# Shaping a minibinder against endoribonuclease L-PSP

The starting design is a helical minibinder of 87 residues, modelled with its first two helices lying against the target, endoribonuclease L-PSP.

Target sequence: MGDIVDVPGVTTGTSPYPSARRVGDLVFVSGQVSFDDTGHVVGTDVVEQTRHSLTRLDRVLAAAGTTLHDIASATVYLANAGDAPRFNEEWMRWFAAEHRPARATVVADLLDPQLLVEIQAIAVTGRGSTEGKEAE

Starting binder sequence: NYENLSEEEKEENRRKFFELYLKYRGVLLDIFDKAEKAGKFDEVFDKIYDMSFEQAEKALKAIKKKIKEGKATAEIVFKLLDKYANQ

The predicted pose of the binder on its target:
Amino acid sequence: MGDIVDVPGVTTGTSPYPSARRVGDLVFVSGQVSFDDTGHVVGTDVVEQTRHSLTRLDRVLAAAGTTLHDIASATVYLANAGDAPRFNEEWMRWFAAEHRPARATVVADLLDPQLLVEIQAIAVTGRGSTEGKEAE
Amino acid sequence: NYENLSEEEKEENRRKFFELYLKYRGVLLDIFDKAEKAGKFDEVFDKIYDMSFEQAEKALKAIKKKIKEGKATAEIVFKLLDKYANQ
Repeated sequence: MGDIVDVPGVTTGTSPYPSARRVGDLVFVSGQVSFDDTGHVVGTDVVEQTRHSLTRLDRVLAAAGTTLHDIASATVYLANAGDAPRFNEEWMRWFAAEHRPARATVVADLLDPQLLVEIQAIAVTGRGSTEGKEAE
Repeated sequence: NYENLSEEEKEENRRKFFELYLKYRGVLLDIFDKAEKAGKFDEVFDKIYDMSFEQAEKALKAIKKKIKEGKATAEIVFKLLDKYANQ
């Protein structure tokens, strides 16, 4: 009951899945794609869509009391194998080496043909630094 | 520009962004939401990412103050980012 997270613009109480599920110290985040809050695709290339998807992912993690740097594991679905180098370059801009999650990256057809990337993550509370949390 | 940096310089920038994000996460999420809605997401992201830590911290503190005052419109936020990126 208190483990369900719905983030405005991502899911509602009638969505077929929540934004995230918190179970003890673990946060299971539903796959994030590059949608705006009305469900339209944002960005025309994999770099733009990765940036937006990661920002949406962190909005969900924030609502669950975690951050991107608490992610321990990610599964990444790319629409096109040729996008992997550009995707990886952008990914590394968000995760310094000592905080980089374990990752599987695979090619898949995504449900909306304009989508180029989907990211599903599992975070563990307290994995990242606790320094500066109150400074926001 | 980021593409011309050595791997050591790139990793330094990643640690810088990590430190900023940890400290100013709520402010950054608000800025990115406004930037997305204004069609300026990549421009704003790159602007913040390319600032020195000192420039970014000054900008984010100024924006945080505007948020606390209930005065952080997208226009004000983008003007503050421009102001500190040019210092």

Binder helix 1 runs from the target's E89–R100 stretch, past D58 and T55, to the loop carrying D36 and D37. Helix 2 returns across target E48, R51, R93 and W94. All structures and outcomes are computed rather than measured, with changes in binding reflecting how a prediction model judges each variant's interface.

Each round modifies the current lead, initially the starting design, and is compared with it. Substitutions are always in the binder.

## Where helix 1 turns into helix 2

Round 1: What does F32M/E36D/D42Y do? Binder F32 rests on target T55, E36 lies against target V42 and H52, and D42 forms a salt bridge with target R51.

Prediction: The variant ranks lower. The model cannot place it reliably, so its contacts offer no explanation and no single substitution can be blamed.

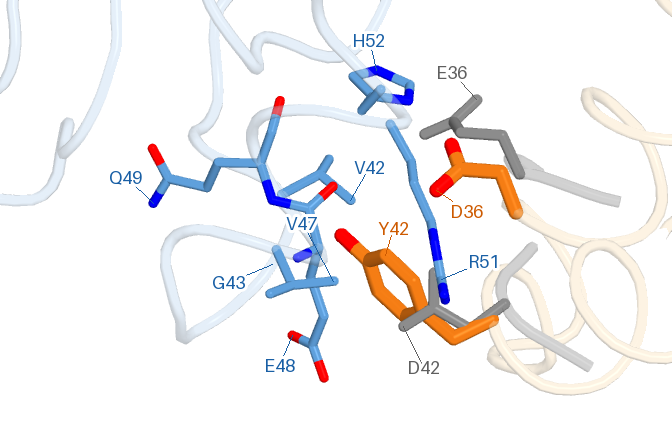
D42Y and E36D near target V42, E48, R51 and H52, with old side chains in gray, new ones in orange and target residues in blue. Dashes in these pictures mark polar contacts in a single prediction; only those that persist from model to model count as bonds in the text.

Round 2: What about E36D/F45R? Binder E36 touches target V42 and H52, while F45 lies against target R51 and W94.

Prediction: Computed binding goes down, again without a trustworthy placement. An arginine beside target R51 and R93 might be repelled, but E36D, common to both rounds, could also be responsible.

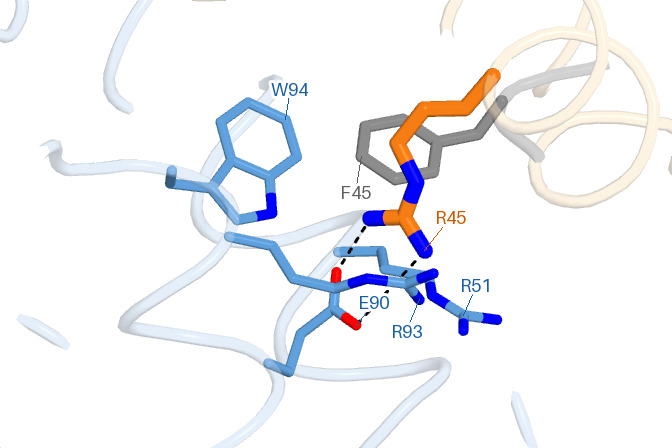
F45R with target R51, E90, R93 and W94.

Round 3: How does F32L/F45M fare, replacing the ring on target T55 and the ring on target R51 and W94?

Prediction: The ranking is essentially unchanged, and the starting design stays. Binder L32 only grazes target T55, but M45 keeps both of its predecessor's partners, suggesting that a long, flexible hydrophobic chain can stand in for that ring.

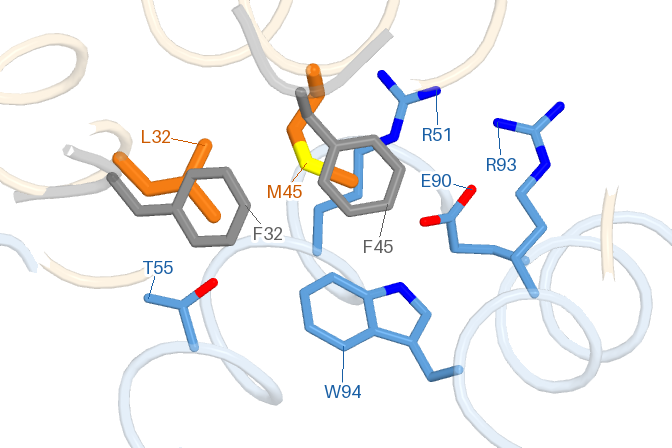
F45M and F32L with target R51, T55, R93 and W94.

## Along helix 1 and across to helix 2

Round 4: What follows from R14K/R25F/E36F? Binder R14 lies on target M92 and A96, R25 pairs with target D58, and E36 meets target V42 and H52.

Prediction: The design ranks worse, and its position on the target is uncertain. Phenylalanine cannot replace the salt bridge to target D58, though that is only one possible cause.

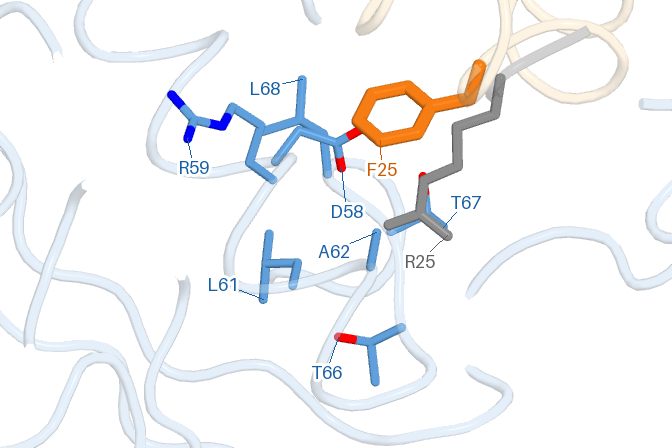
R25F, laid onto the earlier design's pose, with target D58, A62, T66 and T67.

Round 5: How does E36L/Y49F compare? Binder E36 sits on target V42 and H52, close to the like charge of target D36, and Y49 leans on target R93.

Prediction: The modelled interaction gets stronger, making this the current lead. Binder L36 keeps the contacts with target V42 and H52 without the negative charge, while F49 only brushes target R93. Relief of repulsion in this arrangement may help, but the two substitutions are not tested separately.

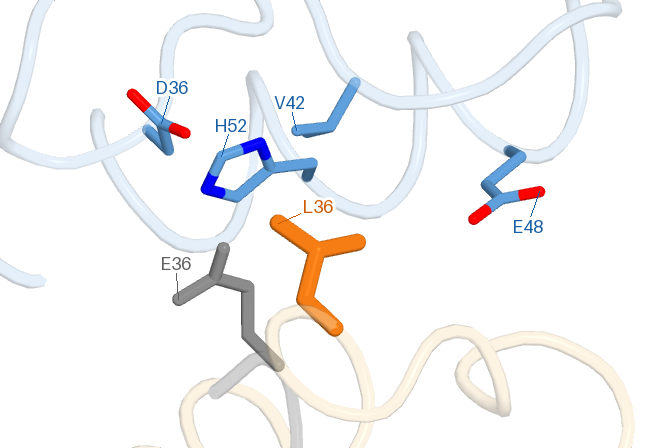
E36L with target D36, V42, E48 and H52.

Round 6: What happens with N13S/F45V? In the current lead, binder N13 hydrogen-bonds to target R93, and F45 touches target R51, R93 and W94.

Prediction: This variant is predicted to bind more weakly. Binder S13 finds no lasting partner, and V45 reaches only target R51. Both substitutions withdraw from target R93, which may be costly in this particular design.

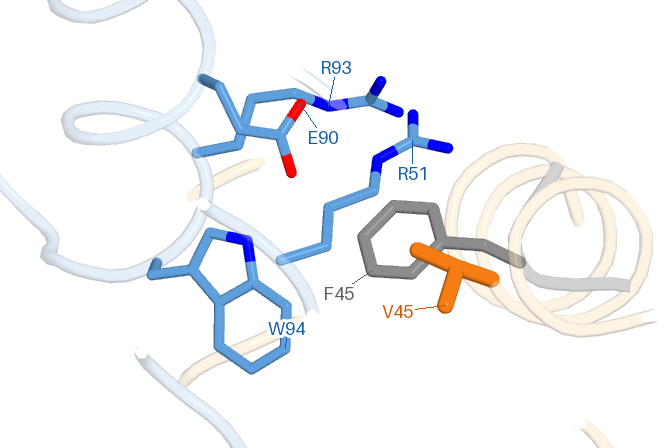
F45V with target R51, E90, R93 and W94.

Round 7: What is the effect of L29Q/L36Q? Binder L29 lies against target R59, and L36 against target V42 and H52.

Prediction: Computed binding goes down. Binder Q29 hydrogen-bonds to target D58, and Q36 keeps the same neighbours. The new bond may not repay the cost of taking polar groups out of water.

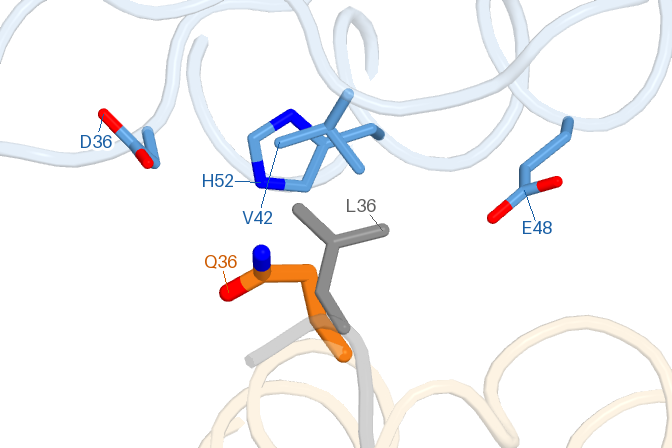
L36Q with target D36, V42, E48 and H52.

Round 8: Where does F32L/F45V land? Binder F32 covers target T55, and F45 spans target R51, R93 and W94.

Prediction: It ranks lower. Binder L32 still meets target T55, but V45 retains only target R51. The binder shifts, and its F17 leaves target R93 and W94. Shrinking both rings together may leave this face poorly supported.

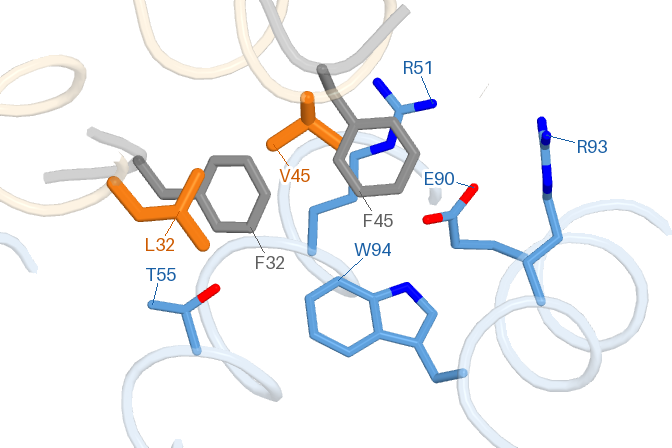
F45V and F32L with target R51, T55, R93 and W94.

Round 9: What comes of R25H/L36E/D42N? Binder R25 bridges to target D58 and touches A62 and T67. Binder L36 lies on target V42 and H52, while D42 pairs with target R51 but sits near the negative E48.

Prediction: The design is predicted to bind more tightly, and all three substitutions enter the current lead. Binder H25 hydrogen-bonds to target D58, and N42 meets target E48 without a charge conflict. The restored E36 now forms salt bridges with target R56 and R59 and hydrogen bonds with H52 and the D37 backbone. Glutamate thus seems to suit this position when it can reach positive partners, though the gain belongs to the whole set.

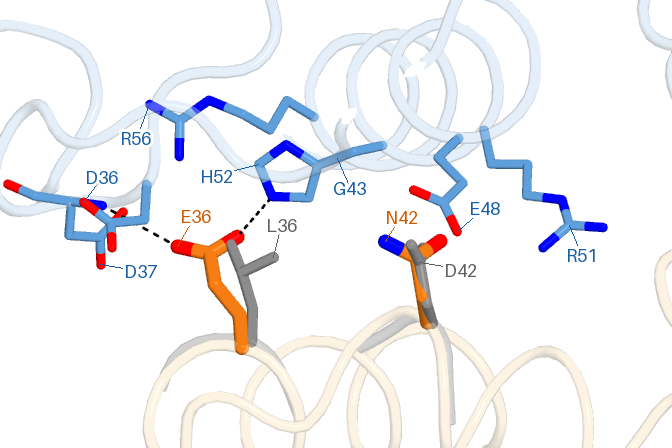
L36E and D42N, with the old binder laid onto the new pose, near target D37, E48, H52 and R56.

## The middle of the interface and its edges

Round 10: How does L22I/F41M perform? Binder L22 touches target H69 and T130, and F41 nestles among target V42, R51, H52 and T55.

Prediction: The modelled interaction gets weaker. Binder I22 makes only glancing contacts, and M41 loses target V42 and T55. Methionine probably covers this patch less fully than a flat ring.

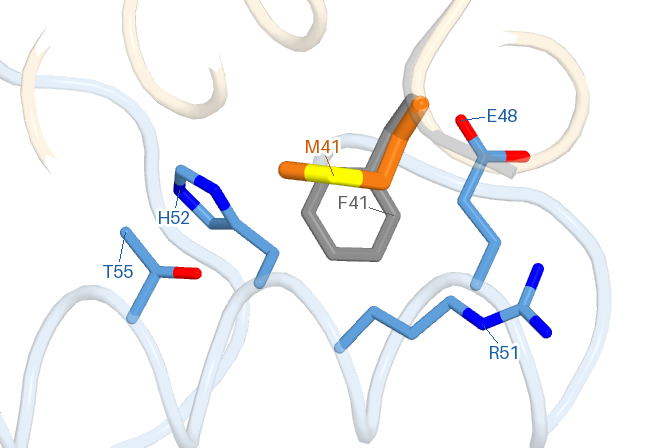
F41M, with the old binder laid onto the new pose, near target E48, R51, H52 and T55.

Round 11: What does K23M/H25K bring? Binder K23 contacts target A135, partly through its backbone, and H25 touches target D58 and T67.

Prediction: It ranks worse. Binder K25 gains a salt bridge to target D58 but gives up T67, and M23 has no persistent contact. The charge pair apparently does not offset the lost packing.

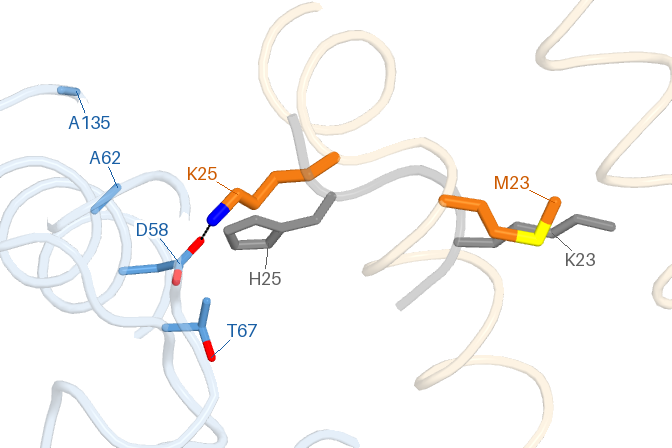
H25K and K23M with target D58, A62, T67 and A135.

Round 12: What about Y21D/F49Y? Binder Y21 hydrogen-bonds to target D58 and lies against L68 and W94, whereas F49 just grazes target R93.

Prediction: Computed binding goes down. Binder Y49 gains a hydrogen bond to the backbone of target R93, but D21 loses the ring's contacts and puts a negative charge beside target D58. That makes Y21D the likelier cause.

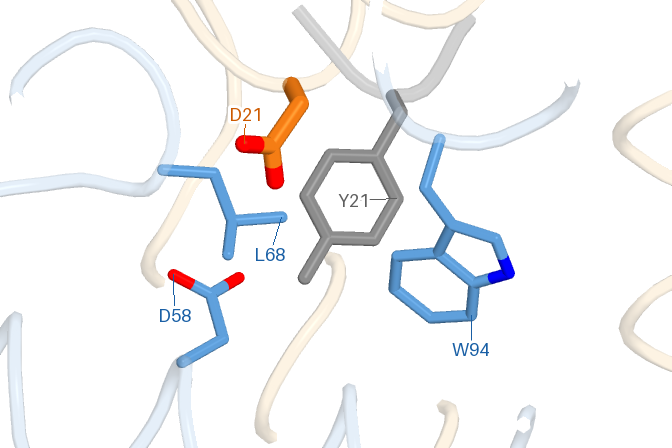
Y21D with target D58, L68 and W94.

Round 13: How does K37I/F41L turn out? Binder K37 lightly touches target D37, and F41 contacts target V42, R51, H52 and T55.

Prediction: The variant ranks far lower. Binder I37 has no stable partner, and L41 loses target V42 and T55, just as methionine did. The repeated pattern argues for phenylalanine, although losing a positive charge near target D37 could contribute.

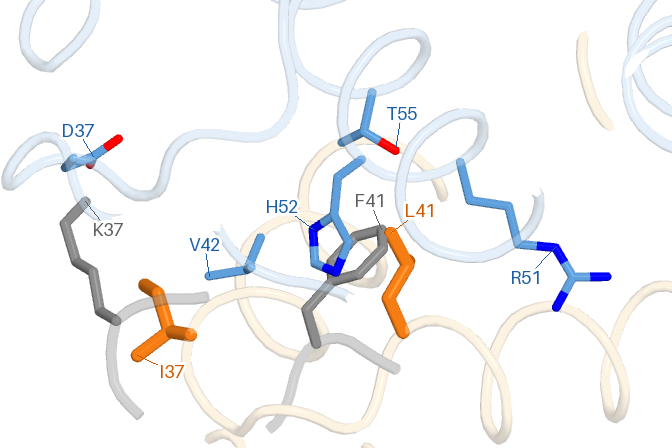
F41L and K37I with target D37, V42, R51, H52 and T55.

Round 14: What results from Y2H/L29K/K64Q? Binder Y2 rests on target R93, L29 on target D58, and K64, in helix 3, on the target's E134–E136 tail.

Prediction: The modelled interaction gets much weaker. Binder H2 and Q64 lose regular contact, and K29 only skims target D58, R59 and A62, forming no salt bridge. Three separate sites loosen, and their costs may add up.

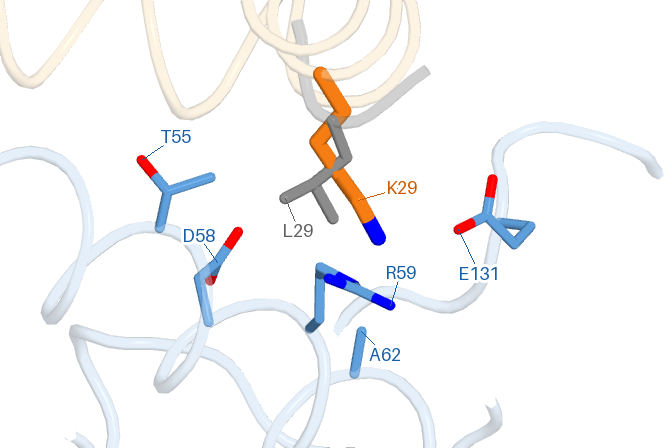
L29K with target T55, D58, R59 and A62.

## Around target R93 and W94

Round 15: What does F32I/F45Y do? Binder F32 sits on target T55, and F45 on target R51 and W94.

Prediction: It is predicted to bind more weakly. Binder I32 keeps target T55, and Y45 adds hydrogen bonds to target E90 and W94. Those contacts do not explain the decline, but the binder also shifts, perhaps fitting less well overall.

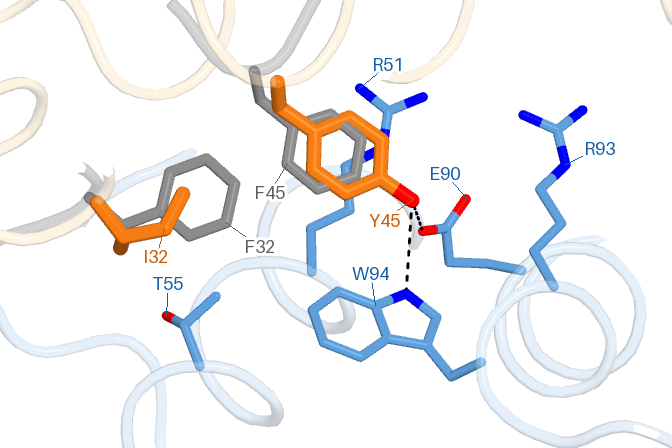
F45Y and F32I with target R51, T55, E90 and W94.

Round 16: How does N13S/R14Y/N42S compare? Binder N13 brushes target R93, R14 pairs with target E89 while lying on M92 and R93, and N42 touches target E48.

Prediction: Computed binding goes down sharply. Binder S13 loses its contact, S42 hydrogen-bonds to target R51, and Y14 keeps the packing but not the salt bridge. That missing charge pair is a plausible cause, though it is not isolated.

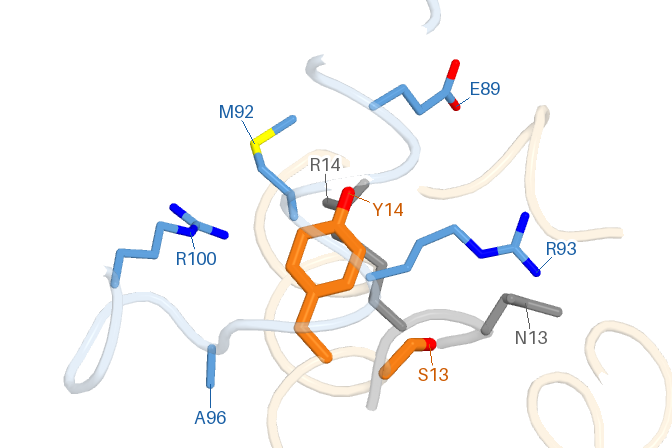
R14Y and N13S with target E89, M92, R93 and A96.

Round 17: What happens with F18T/F45V? Binder F18 lies against target H69, A96 and H99, and F45 against target R51 and W94.

Prediction: The design ranks far higher and becomes the current lead. Binder T18 keeps all three neighbours and adds a hydrogen bond to the backbone of target A96, while V45 touches only target R51. Binder E11 regains bonds to target A97 and R100, but it also does so in several lower-ranked variants. Since F45V accompanied two earlier declines, T18 is the more likely source of the gain, although the surrounding sequence has changed too.

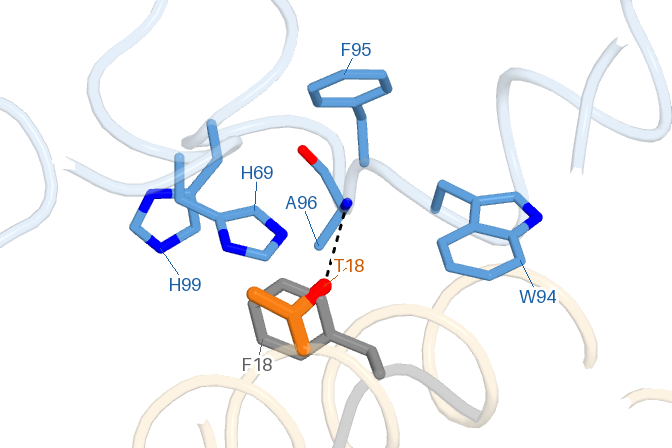
F18T with target H69, W94, A96 and H99.

Round 18: What is the effect of N13S/R15Q/E57D? Binder N13 grazes target R93, R15 forms a salt bridge with target E98, and E57 has no regular partner.

Prediction: Computed binding holds about level, and the current lead stays. Binder S13 still grazes target R93, while Q15 and D57 make no lasting contact. The bridge to target E98 seems dispensable, or is offset by new contacts such as binder K10 with target E89.

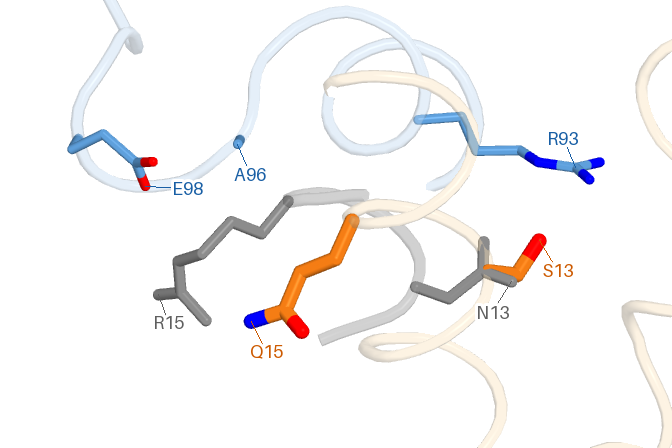
R15Q and N13S with target R93, A96 and E98.

Round 19: How does D30N/F32L/D82E fare? Binder D30 and D82 have no consistent target contacts, while F32 now touches both target T55 and W94.

Prediction: The variant ranks worse. Binder N30 and E82 remain unengaged, and L32 keeps target T55 but loses W94. Leucine was tolerated alongside M45, so the ring may matter more when position 45 is too short to reach target W94.

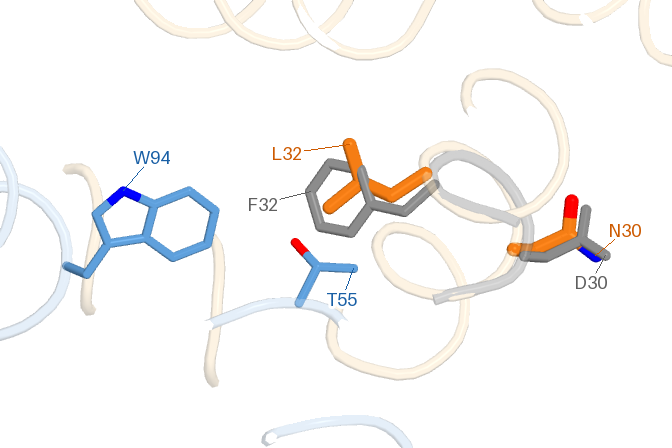
F32L and D30N with target T55 and W94.

## What this target wants from a binder

The best design comes from round 17 and carries F18T/R25H/D42N/F45V/Y49F, with position 36 back at its original glutamate. It ranks far higher than the start, and its interface is modelled with confidence.

Final binder sequence: NYENLSEEEKEENRRKFTELYLKYHGVLLDIFDKAEKAGKFNEVVDKIFDMSFEQAEKALKAIKKKIKEGKATAEIVFKLLDKYANQ

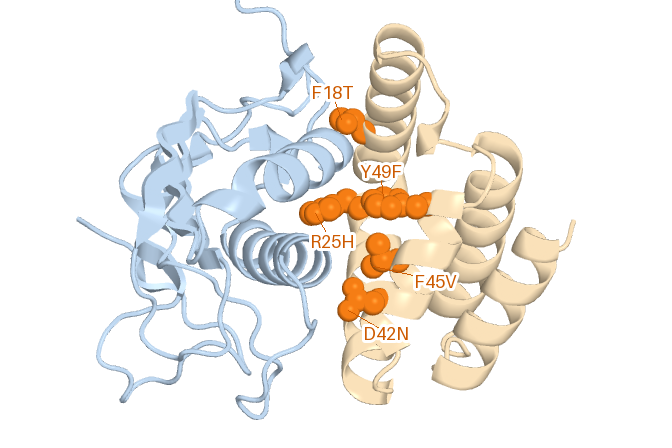
The final complex, with the target in pale blue, the binder in pale orange and side chains that differ from the start as orange spheres.

Because every round combines substitutions, preferences at individual positions are inferences. The predictions favor an aromatic core: binder Y21 against target D58, L68 and W94, F32 across target T55 and W94, and F41 among target V42, R51, H52 and T55. Leucines at binder positions 22 and 29 fill in beside it. Position 45 depends on context, with valine serving in the design that also has T18 and F32.

Around that core, the predictions favor well-placed polar groups: a small hydrogen-bonding side chain at binder position 18 for the target A96 backbone, R14 for target E89, H25 for target D58, E36 reaching target H52 and R56, and a neutral N42 beside target E48.

They disfavor a negative charge at binder position 21, aliphatic replacements for F41, polar residues at 29, and stripping several edge contacts at once. An added hydrogen bond or salt bridge often fails to raise predicted binding when packing is lost or the binder shifts.